The target was COP9 signalosome subunit 2.

Target sequence: MYTEQKNNKALKKLYEQAQQAIQSKSAIPHPLILGVIRECGGKMHLREGQFDRAHTDFFEAFKNYDESGSPRRITCLKYLVLANMLIRMNKKLLR

Starting nanobody, numbered sequentially along the chain: DVQLVESGGGLVQPGGSLRLSCAASESIASIDVLAWYRQGPGEQRELVAVINNEEIGYYADSVKGRFTISRDNAKNMVYLLMSNLRPEDTAVYYCNRRSKGPWGQGTQVTVSS

Here is the predicted structure of the unmutated complex.
């Protein structure tokens, strides 16, 4: 629990730093590194109930793994399935 | 190497629809990921939509809600149904298993008023 909270804070910082670097076009990380950051960010957003953000993160992770030739792109498809299901469930509840 | 041939592009007005087709030279039943990419004038090729072996589609935010990817393993076909087309959707569209190629000729989609 304590370690999990520290890991989430560190992950959030890394995620924000990567997004800032991309936005400013400075020191953009290698696609494989971006893939890992976005995959982990997607998991974080899932835990926080931010399903649309998680879906975007997992799609960007897939994109980066695809560009780097990493087999982890398949793993991202599993997370995309989950995020899509949660988005659809959430939309049905709002109707 | 599976050969993938794109077709179905054309000139269409904004708000219109097109269905793109991708014919495979051999069985796609064992291919776990198939995707559509596009490249607009002076732009980098970008991933548009992905379909897995369970026939579930995923989309870039720019096309979500307007595009539908599908696959027909019996016919060795992948499709992209595009609706509510916008000028910014103008591009050469490609289907592939991954972004590293090789690439087919693609099919041109032009959306103009």
């Amino acid at each position: 629990m304590y370690t999990e909270q520290k890991n989430n804070k560190a992950l959030k910082k890394l995620y924000e730093q990567a997004q800032q670097a991309i936005q400013s076009k400075s020191a953009i990380p290698h696609p494989l590194i971006l893939g890992v950051i976005r995959e982990c960010g997607g998991k974080m957003h899932l835990r926080e109930g931010q399903f649309d953000r998680a879906h975007t993160d997992f799609f960007e992770a897939f994109k980066n793994y695809d560009e780097s030739g990493s087999p982890r792109r398949i793993t991202c498809l599993k997370y995309l399935v989950l995020a899509n299901m949660l988005i659809r469930m959430n939309k049905k509840l709002l109707r | 190497d599976v050969q993938l041939v794109e077709s179905g592009g054309g000139l269409v007005q904004p708000g219109g629809s097109l269905r793109l087709s991708c014919a495979a030279s051999e069985s796609i039943a064992s291919i776990d990921v198939l995707a559509w990419y596009r490249q607009g004038p002076g732009e980098q090729r970008e991933l548009v939509a992905v379909i897995n072996n369970e026939e579930i589609g995923y989309y870039a935010d720019s096309v979500k809600g307007r595009f539908t990817i599908s696959r027909d393993n019996a016919k060795n076909m992948v499709y992209l149904l595009m609706s509510n087309l916008r000028p910014e959707d103008t591009a050469v569209y490609y289907c592939n298993r991954r972004s590293k190629g090789p690439w087919g000729q693609g099919t041109q989609v032009t959306v103009s008023s």

All structures and outcomes were computed, not measured in experiments.

The first trial combined the binder mutations Val33Glu, Tyr59Trp, Ser99Arg and Lys100Leu. Val33 in CDR1 had rested against the target's Phe62 and Arg73, and Tyr59 in CDR2 had grazed its Phe59. In CDR3, Ser99 and Lys100 had hydrogen-bonded to target Asp66 and Glu67, respectively. Per the model, the combination severely impaired recognition, and no reliable pose emerged. Burying a charge against Phe62 may have been costly, though no mutation was isolated.

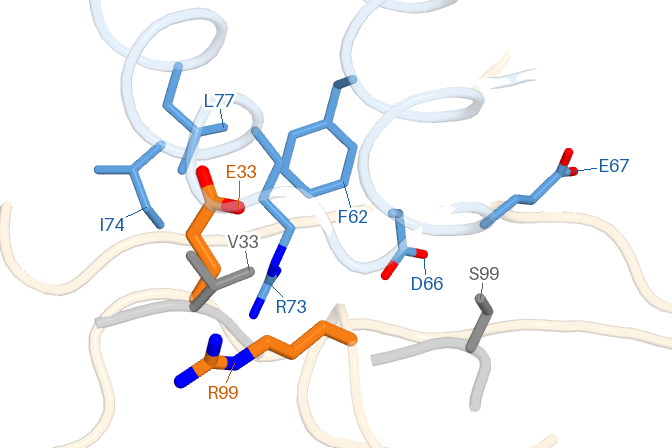
Val33Glu and Ser99Arg overlaid on the baseline pose near target Phe62, Asp66 and Arg73, with old side chains gray, new ones orange and target residues blue. These views use one predicted model apiece and draw its polar contacts as dashes; the text counts only contacts that most of the models share.

The second trial introduced Tyr58Arg, Tyr59Ser, Arg97Asn and Ser99Asn. Tyr58 in CDR2 had covered the target's Phe59, Leu80 and Val81, while the backbone of Arg97 in CDR3 had hydrogen-bonded to its Arg73. With these mutations, predicted affinity fell steeply. The binder could not be placed with confidence, perhaps partly because arginine suited that hydrophobic patch poorly.

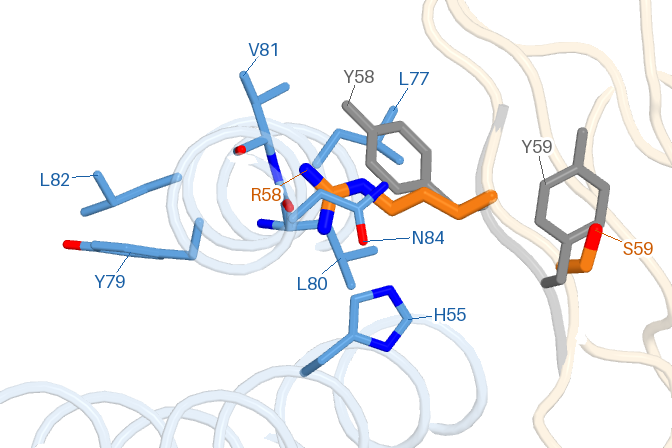
Tyr58Arg and Tyr59Ser overlaid on the baseline pose near target Leu77, Leu80 and Val81.

Next came Asp32Ile, Asn52Arg, Tyr58Ser and Tyr59Phe. Asp32 in CDR1 had only brushed target Ile74, as Asn52 in CDR2 had brushed Leu77 and Val81. With these in place, the binder was predicted to underperform the baseline by far, and its pose was uncertain. Serine may have left the patch beneath Tyr58 uncovered.

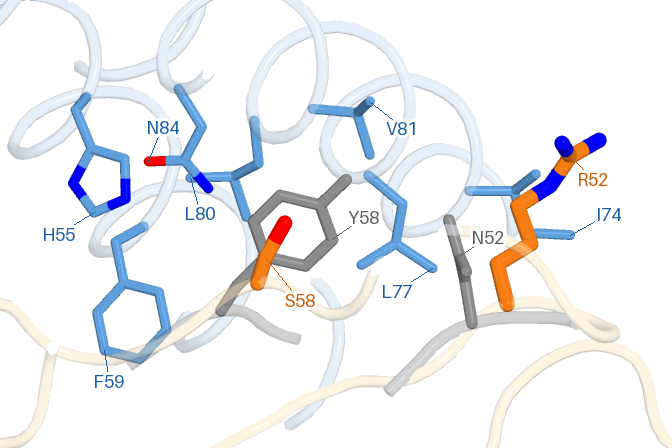
Tyr58Ser and Asn52Arg beside target Phe59, Leu77, Leu80 and Val81.

The fourth trial made Val33Ile, Ser99Ala and Lys100Ser, changing the residue over target Phe62 and Arg73 and those along its Asp66 to Gly69. Per the model, this probably enhanced recognition, and the variant became the baseline. Ile33 kept the old contacts and also reached target Ile74 and Leu77. Ala99 retained a backbone hydrogen bond to Asp66 and lay against Glu67, while Ser100 made no lasting contact. Isoleucine's extra carbon plausibly filled hydrophobic space, although the mutations shared the credit.

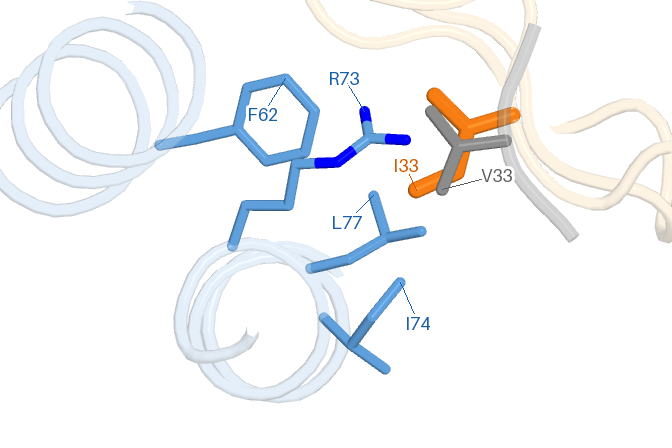
Val33Ile among target Phe62, Arg73, Ile74 and Leu77.

Val50Asn was then tried alone, at a CDR2 residue that had sat against the target's Phe62. With this mutation, computed affinity dropped sharply, leaving no trustworthy pose. An amide pressed against an aromatic ring would likely give up water without finding hydrogen-bond partners in return.

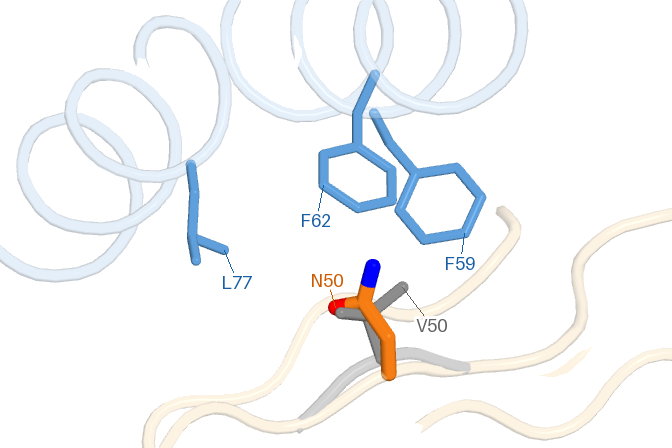
Val50Asn overlaid on the baseline pose near target Phe59, Phe62 and Leu77.

The sixth trial combined Ile33Leu, Tyr59His and Ala99Met. Ile33 had touched target Phe62, Arg73, Ile74 and Leu77, Tyr59 had skimmed His55 and Phe59, and Ala99 had adjoined Asp66 and Glu67. The modelled binder underperformed the baseline. Leu33 and Met99 kept the same partners, but elsewhere binder Tyr58 lost target Asn84, and framework Asp61 and Lys64 lost packing on Thr56 and a hydrogen bond to His55, respectively. The binder may have shifted subtly.

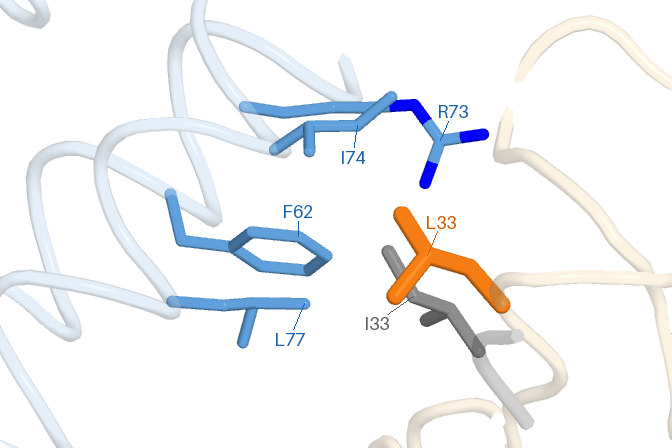
Ile33Leu among target Phe62, Arg73, Ile74 and Leu77.

Val50Leu, Tyr59Trp, Arg97Tyr and Arg98Pro followed. Val50 had met the target's Phe62, while Arg97 had bonded to its Arg73 and Arg98 had lain near that same positive charge. Per the model, recognition suffered greatly, with no dependable pose. Any relief of repulsion may have been outweighed by crowding at position 50 or by proline distorting CDR3.

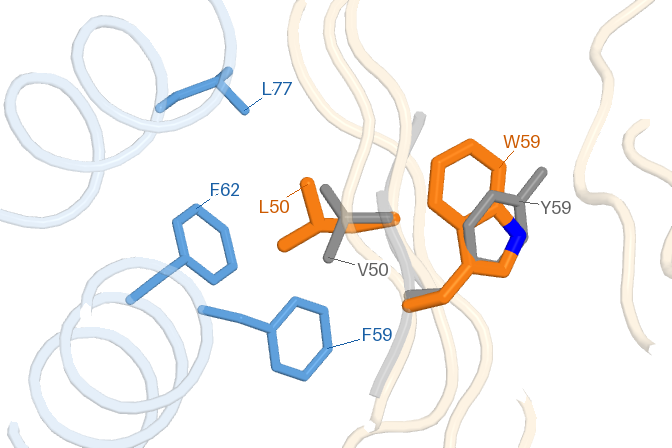
Val50Leu and Tyr59Trp overlaid on the baseline pose near target Phe59, Phe62 and Leu77.

The eighth trial made Tyr58Val, Tyr59Trp, Arg98His and Ala99His. In the baseline, Tyr58 had spanned target Phe59, Leu77, Leu80, Val81 and Asn84, and Ala99 had nestled against Asp66. With these mutations, predicted affinity fell a long way, and the pose was unresolved. Valine may have fitted the patch badly, or the new rings may have been too bulky.

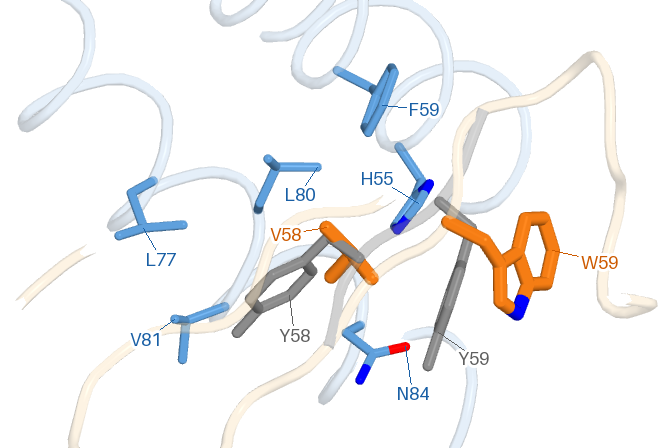
Tyr58Val and Tyr59Trp overlaid on the baseline pose near target Phe59, Leu80 and Val81.

Tyr58Leu next changed that same broadly contacting tyrosine by itself. With it in place, the binder was predicted to outbind the baseline, which it replaced. Leu58 touched only target Leu80, Val81 and Asn84, while binder Ile56 newly settled against Val81. The aromatic ring was evidently dispensable, and a more compact hydrophobic side chain may have let CDR2 seat better.

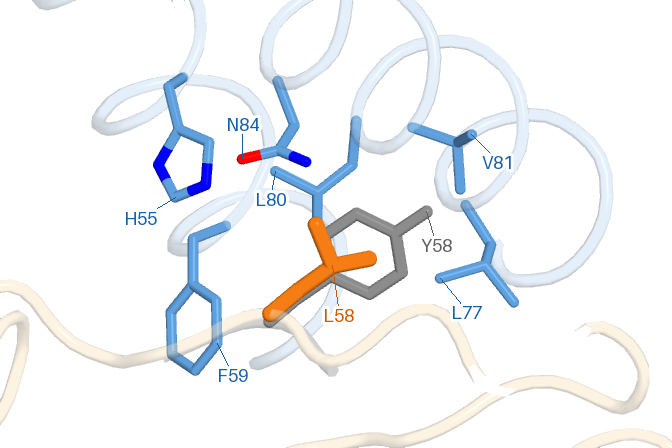
Tyr58Leu beside target Phe59, Leu80, Val81 and Asn84.

The tenth trial introduced Ile56Val, Leu58Ile, Tyr59Phe and Ala99Val. Ile56 and Leu58 had shared the target's Val81, and Ala99 had bordered its Asp66. Per the model, recognition was badly impaired, and no convincing pose formed. The mutations were chemically mild, but branching next to the backbone at position 58 or 99 might have hindered the fit.

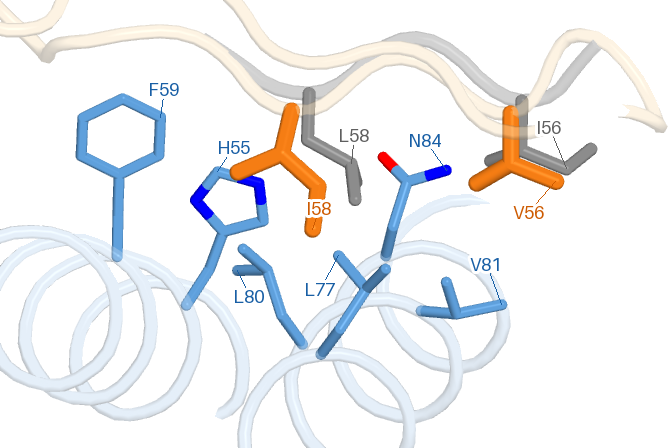
Leu58Ile and Ile56Val overlaid on the baseline pose near target Leu80, Val81 and Asn84.

Asn52Ile, Ile56Phe, Tyr59Met and Arg97Gln came next. Asn52 had grazed target Leu77 and Val81, Ile56 had leaned on Val81, and Arg97 had bonded to Arg73. With these mutations, computed affinity declined steeply. Ile52 pressed on Leu77, Phe56 reached Met85, and Gln97 preserved the backbone bond, but binder Ile33 lost Phe62. Added bulk at the edge may have pried the binder away from the center of the site.

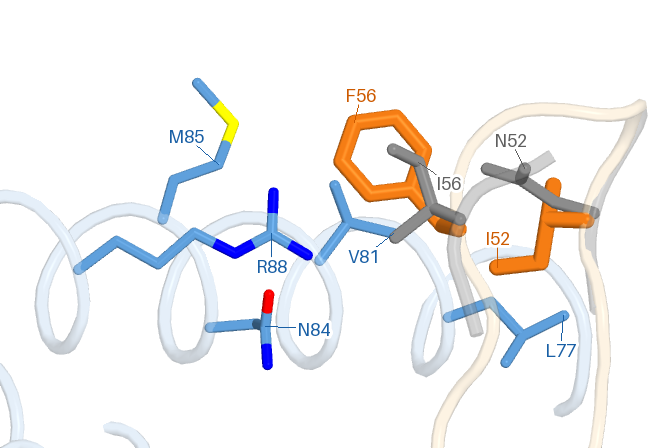
Ile56Phe and Asn52Ile beside target Leu77, Val81 and Met85.

The twelfth trial altered CDR2 with Asn52Ser, Glu55Gly, Ile56Ala and Leu58Pro. Glu55 had lacked a stable partner, while the others had lain along the target's Leu77 to Asn84. The modelled binder outbound the baseline, and all four mutations were kept. Pro58 rested on target Phe59 and Leu80, Ser52 brushed Leu77, and Gly55 and Ala56 stayed clear. Binder Val50 and Glu54 gained Leu77, with Glu54 also meeting Lys78, while framework Ala60 and Asp61 released Phe59 and Thr56. The smaller residues probably let the loop settle differently.

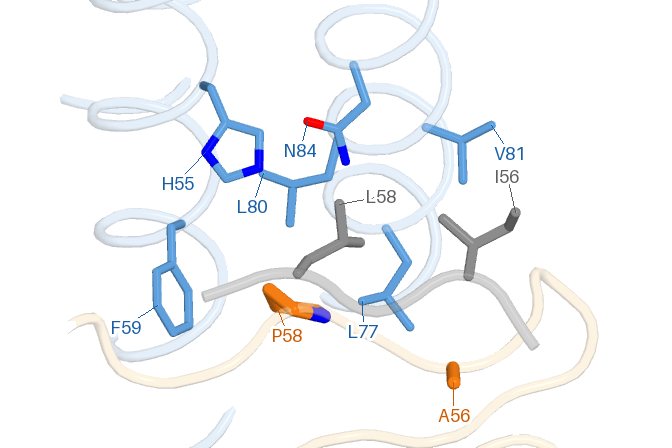
Leu58Pro and Ile56Ala beside target Phe59, Leu77, Leu80 and Val81.

Ser52Gln, Gly57Val, Ala99Gly and Ser100Pro were then combined. Ser52 and Gly57 had skimmed target Leu77, Ala99 had held Asp66, and Ser100 had grazed Asp66 and Glu67. Per the model, recognition deteriorated greatly, with no credible pose. Exchanging glycines and prolines alters which shapes a backbone can adopt, so either loop may have been disturbed.

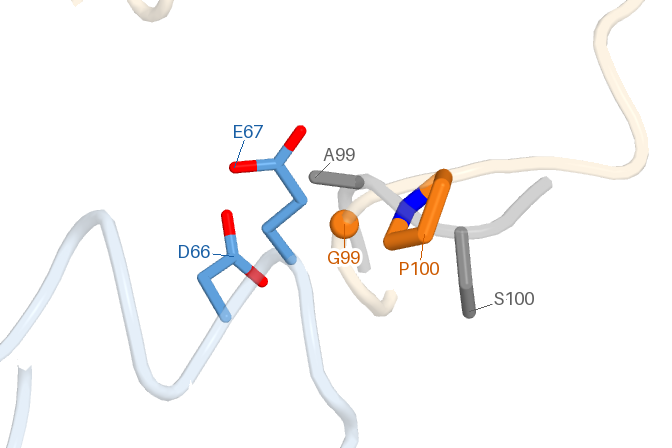
Ala99Gly and Ser100Pro overlaid on the baseline pose near target Asp66 and Glu67.

The fourteenth trial made Val50Pro, Pro58Arg and Ser100Thr. Val50 had contacted the target's Phe62 and Leu77, and Pro58 its Phe59 and Leu80. With these mutations, predicted affinity fell sharply. Arg58 hydrogen-bonded to target His55 and Asn84, and Thr100 met Glu67, but Pro50 lost Leu77 and binder Glu54 lost Leu77 and Lys78. The new bonds apparently could not offset the disrupted packing.

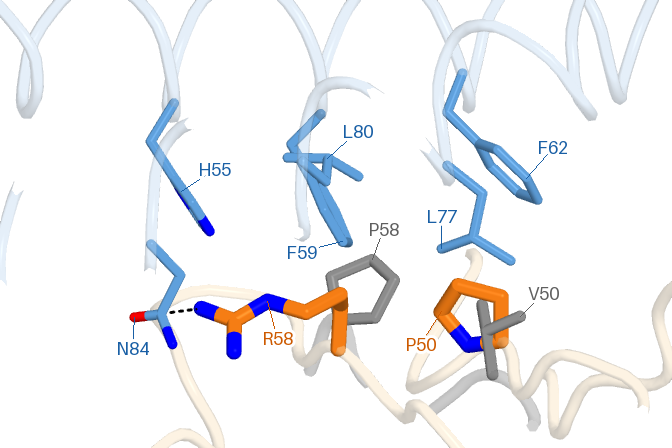
Pro58Arg and Val50Pro beside target His55, Phe62, Leu77 and Asn84.

Ser100Asn alone changed a residue that had lightly touched target Asp66 and Glu67. With it in place, the binder was predicted to roughly match the baseline, which stood. Asn100 also brushed Ser68 and Gly69, but such glancing contacts probably contributed little.

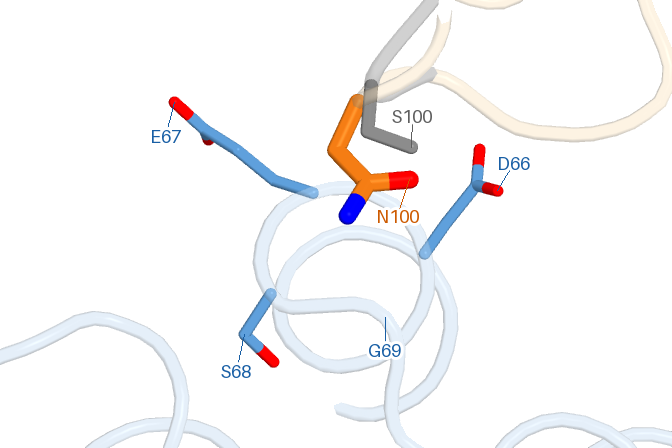
Ser100Asn beside target Asp66, Glu67, Ser68 and Gly69.

Ser52Ile was also tried singly, where serine had just reached the target's Leu77. Per the model, it severely impaired recognition, and the binder found no reliable placement. Despite the hydrophobic neighbor, there was probably too little room for isoleucine, or the loop depended on a small polar residue.

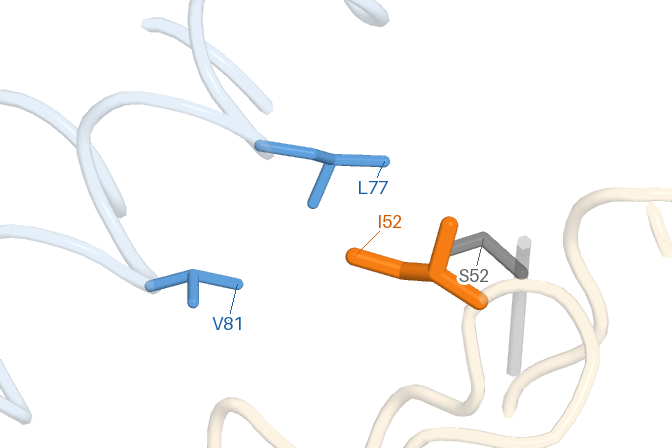
Ser52Ile beside target Leu77 and Val81.

Another trial combined Asp32Trp, Ser52Glu, Arg97Trp and Ala99His. Asp32 and Ser52 had grazed target Ile74 and Leu77, while Arg97 and Ala99 had made backbone bonds to Arg73 and Asp66. With these mutations, computed affinity dropped far below the baseline's, and the binder moved to a different pose. Trp32 lay on target Asn7, Leu11 and Cys40, Glu52 formed a salt bridge with Arg72, and His99 touched the target's Ile33. The larger side chains likely no longer fitted the original site.

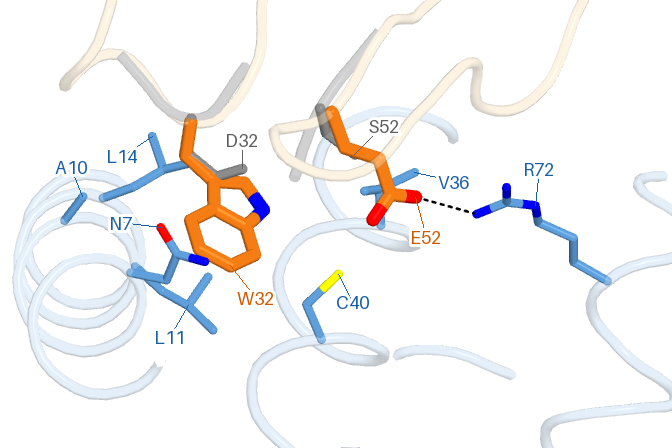
Asp32Trp and Ser52Glu near target Asn7, Leu11, Cys40 and Arg72, with the baseline overlaid on the variant's pose.

The best design came from the twelfth trial and carried Val33Ile, Asn52Ser, Glu55Gly, Ile56Ala, Tyr58Pro, Ser99Ala and Lys100Ser. It was predicted to bind far better than the starting nanobody, with moderate confidence in its interface.

Final sequence: DVQLVESGGGLVQPGGSLRLSCAASESIASIDILAWYRQGPGEQRELVAVISNEGAGPYADSVKGRFTISRDNAKNMVYLLMSNLRPEDTAVYYCNRRASGPWGQGTQVTVSS

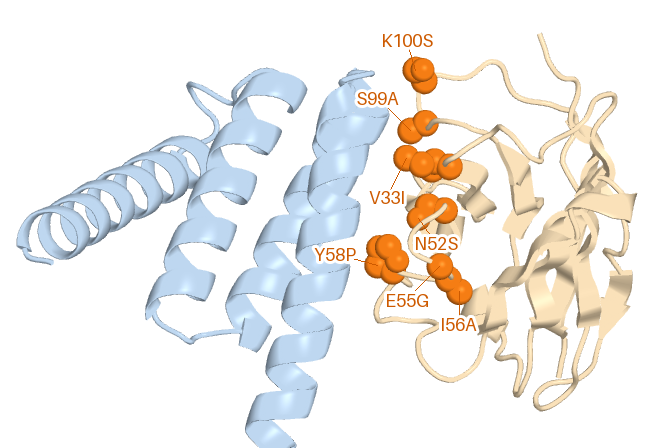
The final complex, with the target pale blue, the binder pale orange and side chains that differ from the start as orange spheres.

Overall, the predictions favored compact hydrophobic side chains on the target's helical face around Phe59, Phe62, Leu77 and Leu80. Binder Ile33, Val50 and Pro58 supplied them, along with framework Leu47 against target Phe59, Phe62 and Lys63. At position 58, leucine outdid tyrosine, and proline served well within a slimmer CDR2 whose Glu54 lay against target Leu77 and Lys78. Hydrogen bonds ran from binder Tyr37 and the Ala99 backbone to target Asp66, and from the Arg97 backbone to target Arg73.

The predictions also favored small residues at binder positions 52 and 99, while position 100 accepted serine or asparagine. The clearest things to avoid were a polar amide at position 50 and a bulky hydrophobe at 52. Charges on the hydrophobic face and large rings in the loops also fared poorly, though only in combinations, and extra contacts at the rim did not pay when central packing was lost.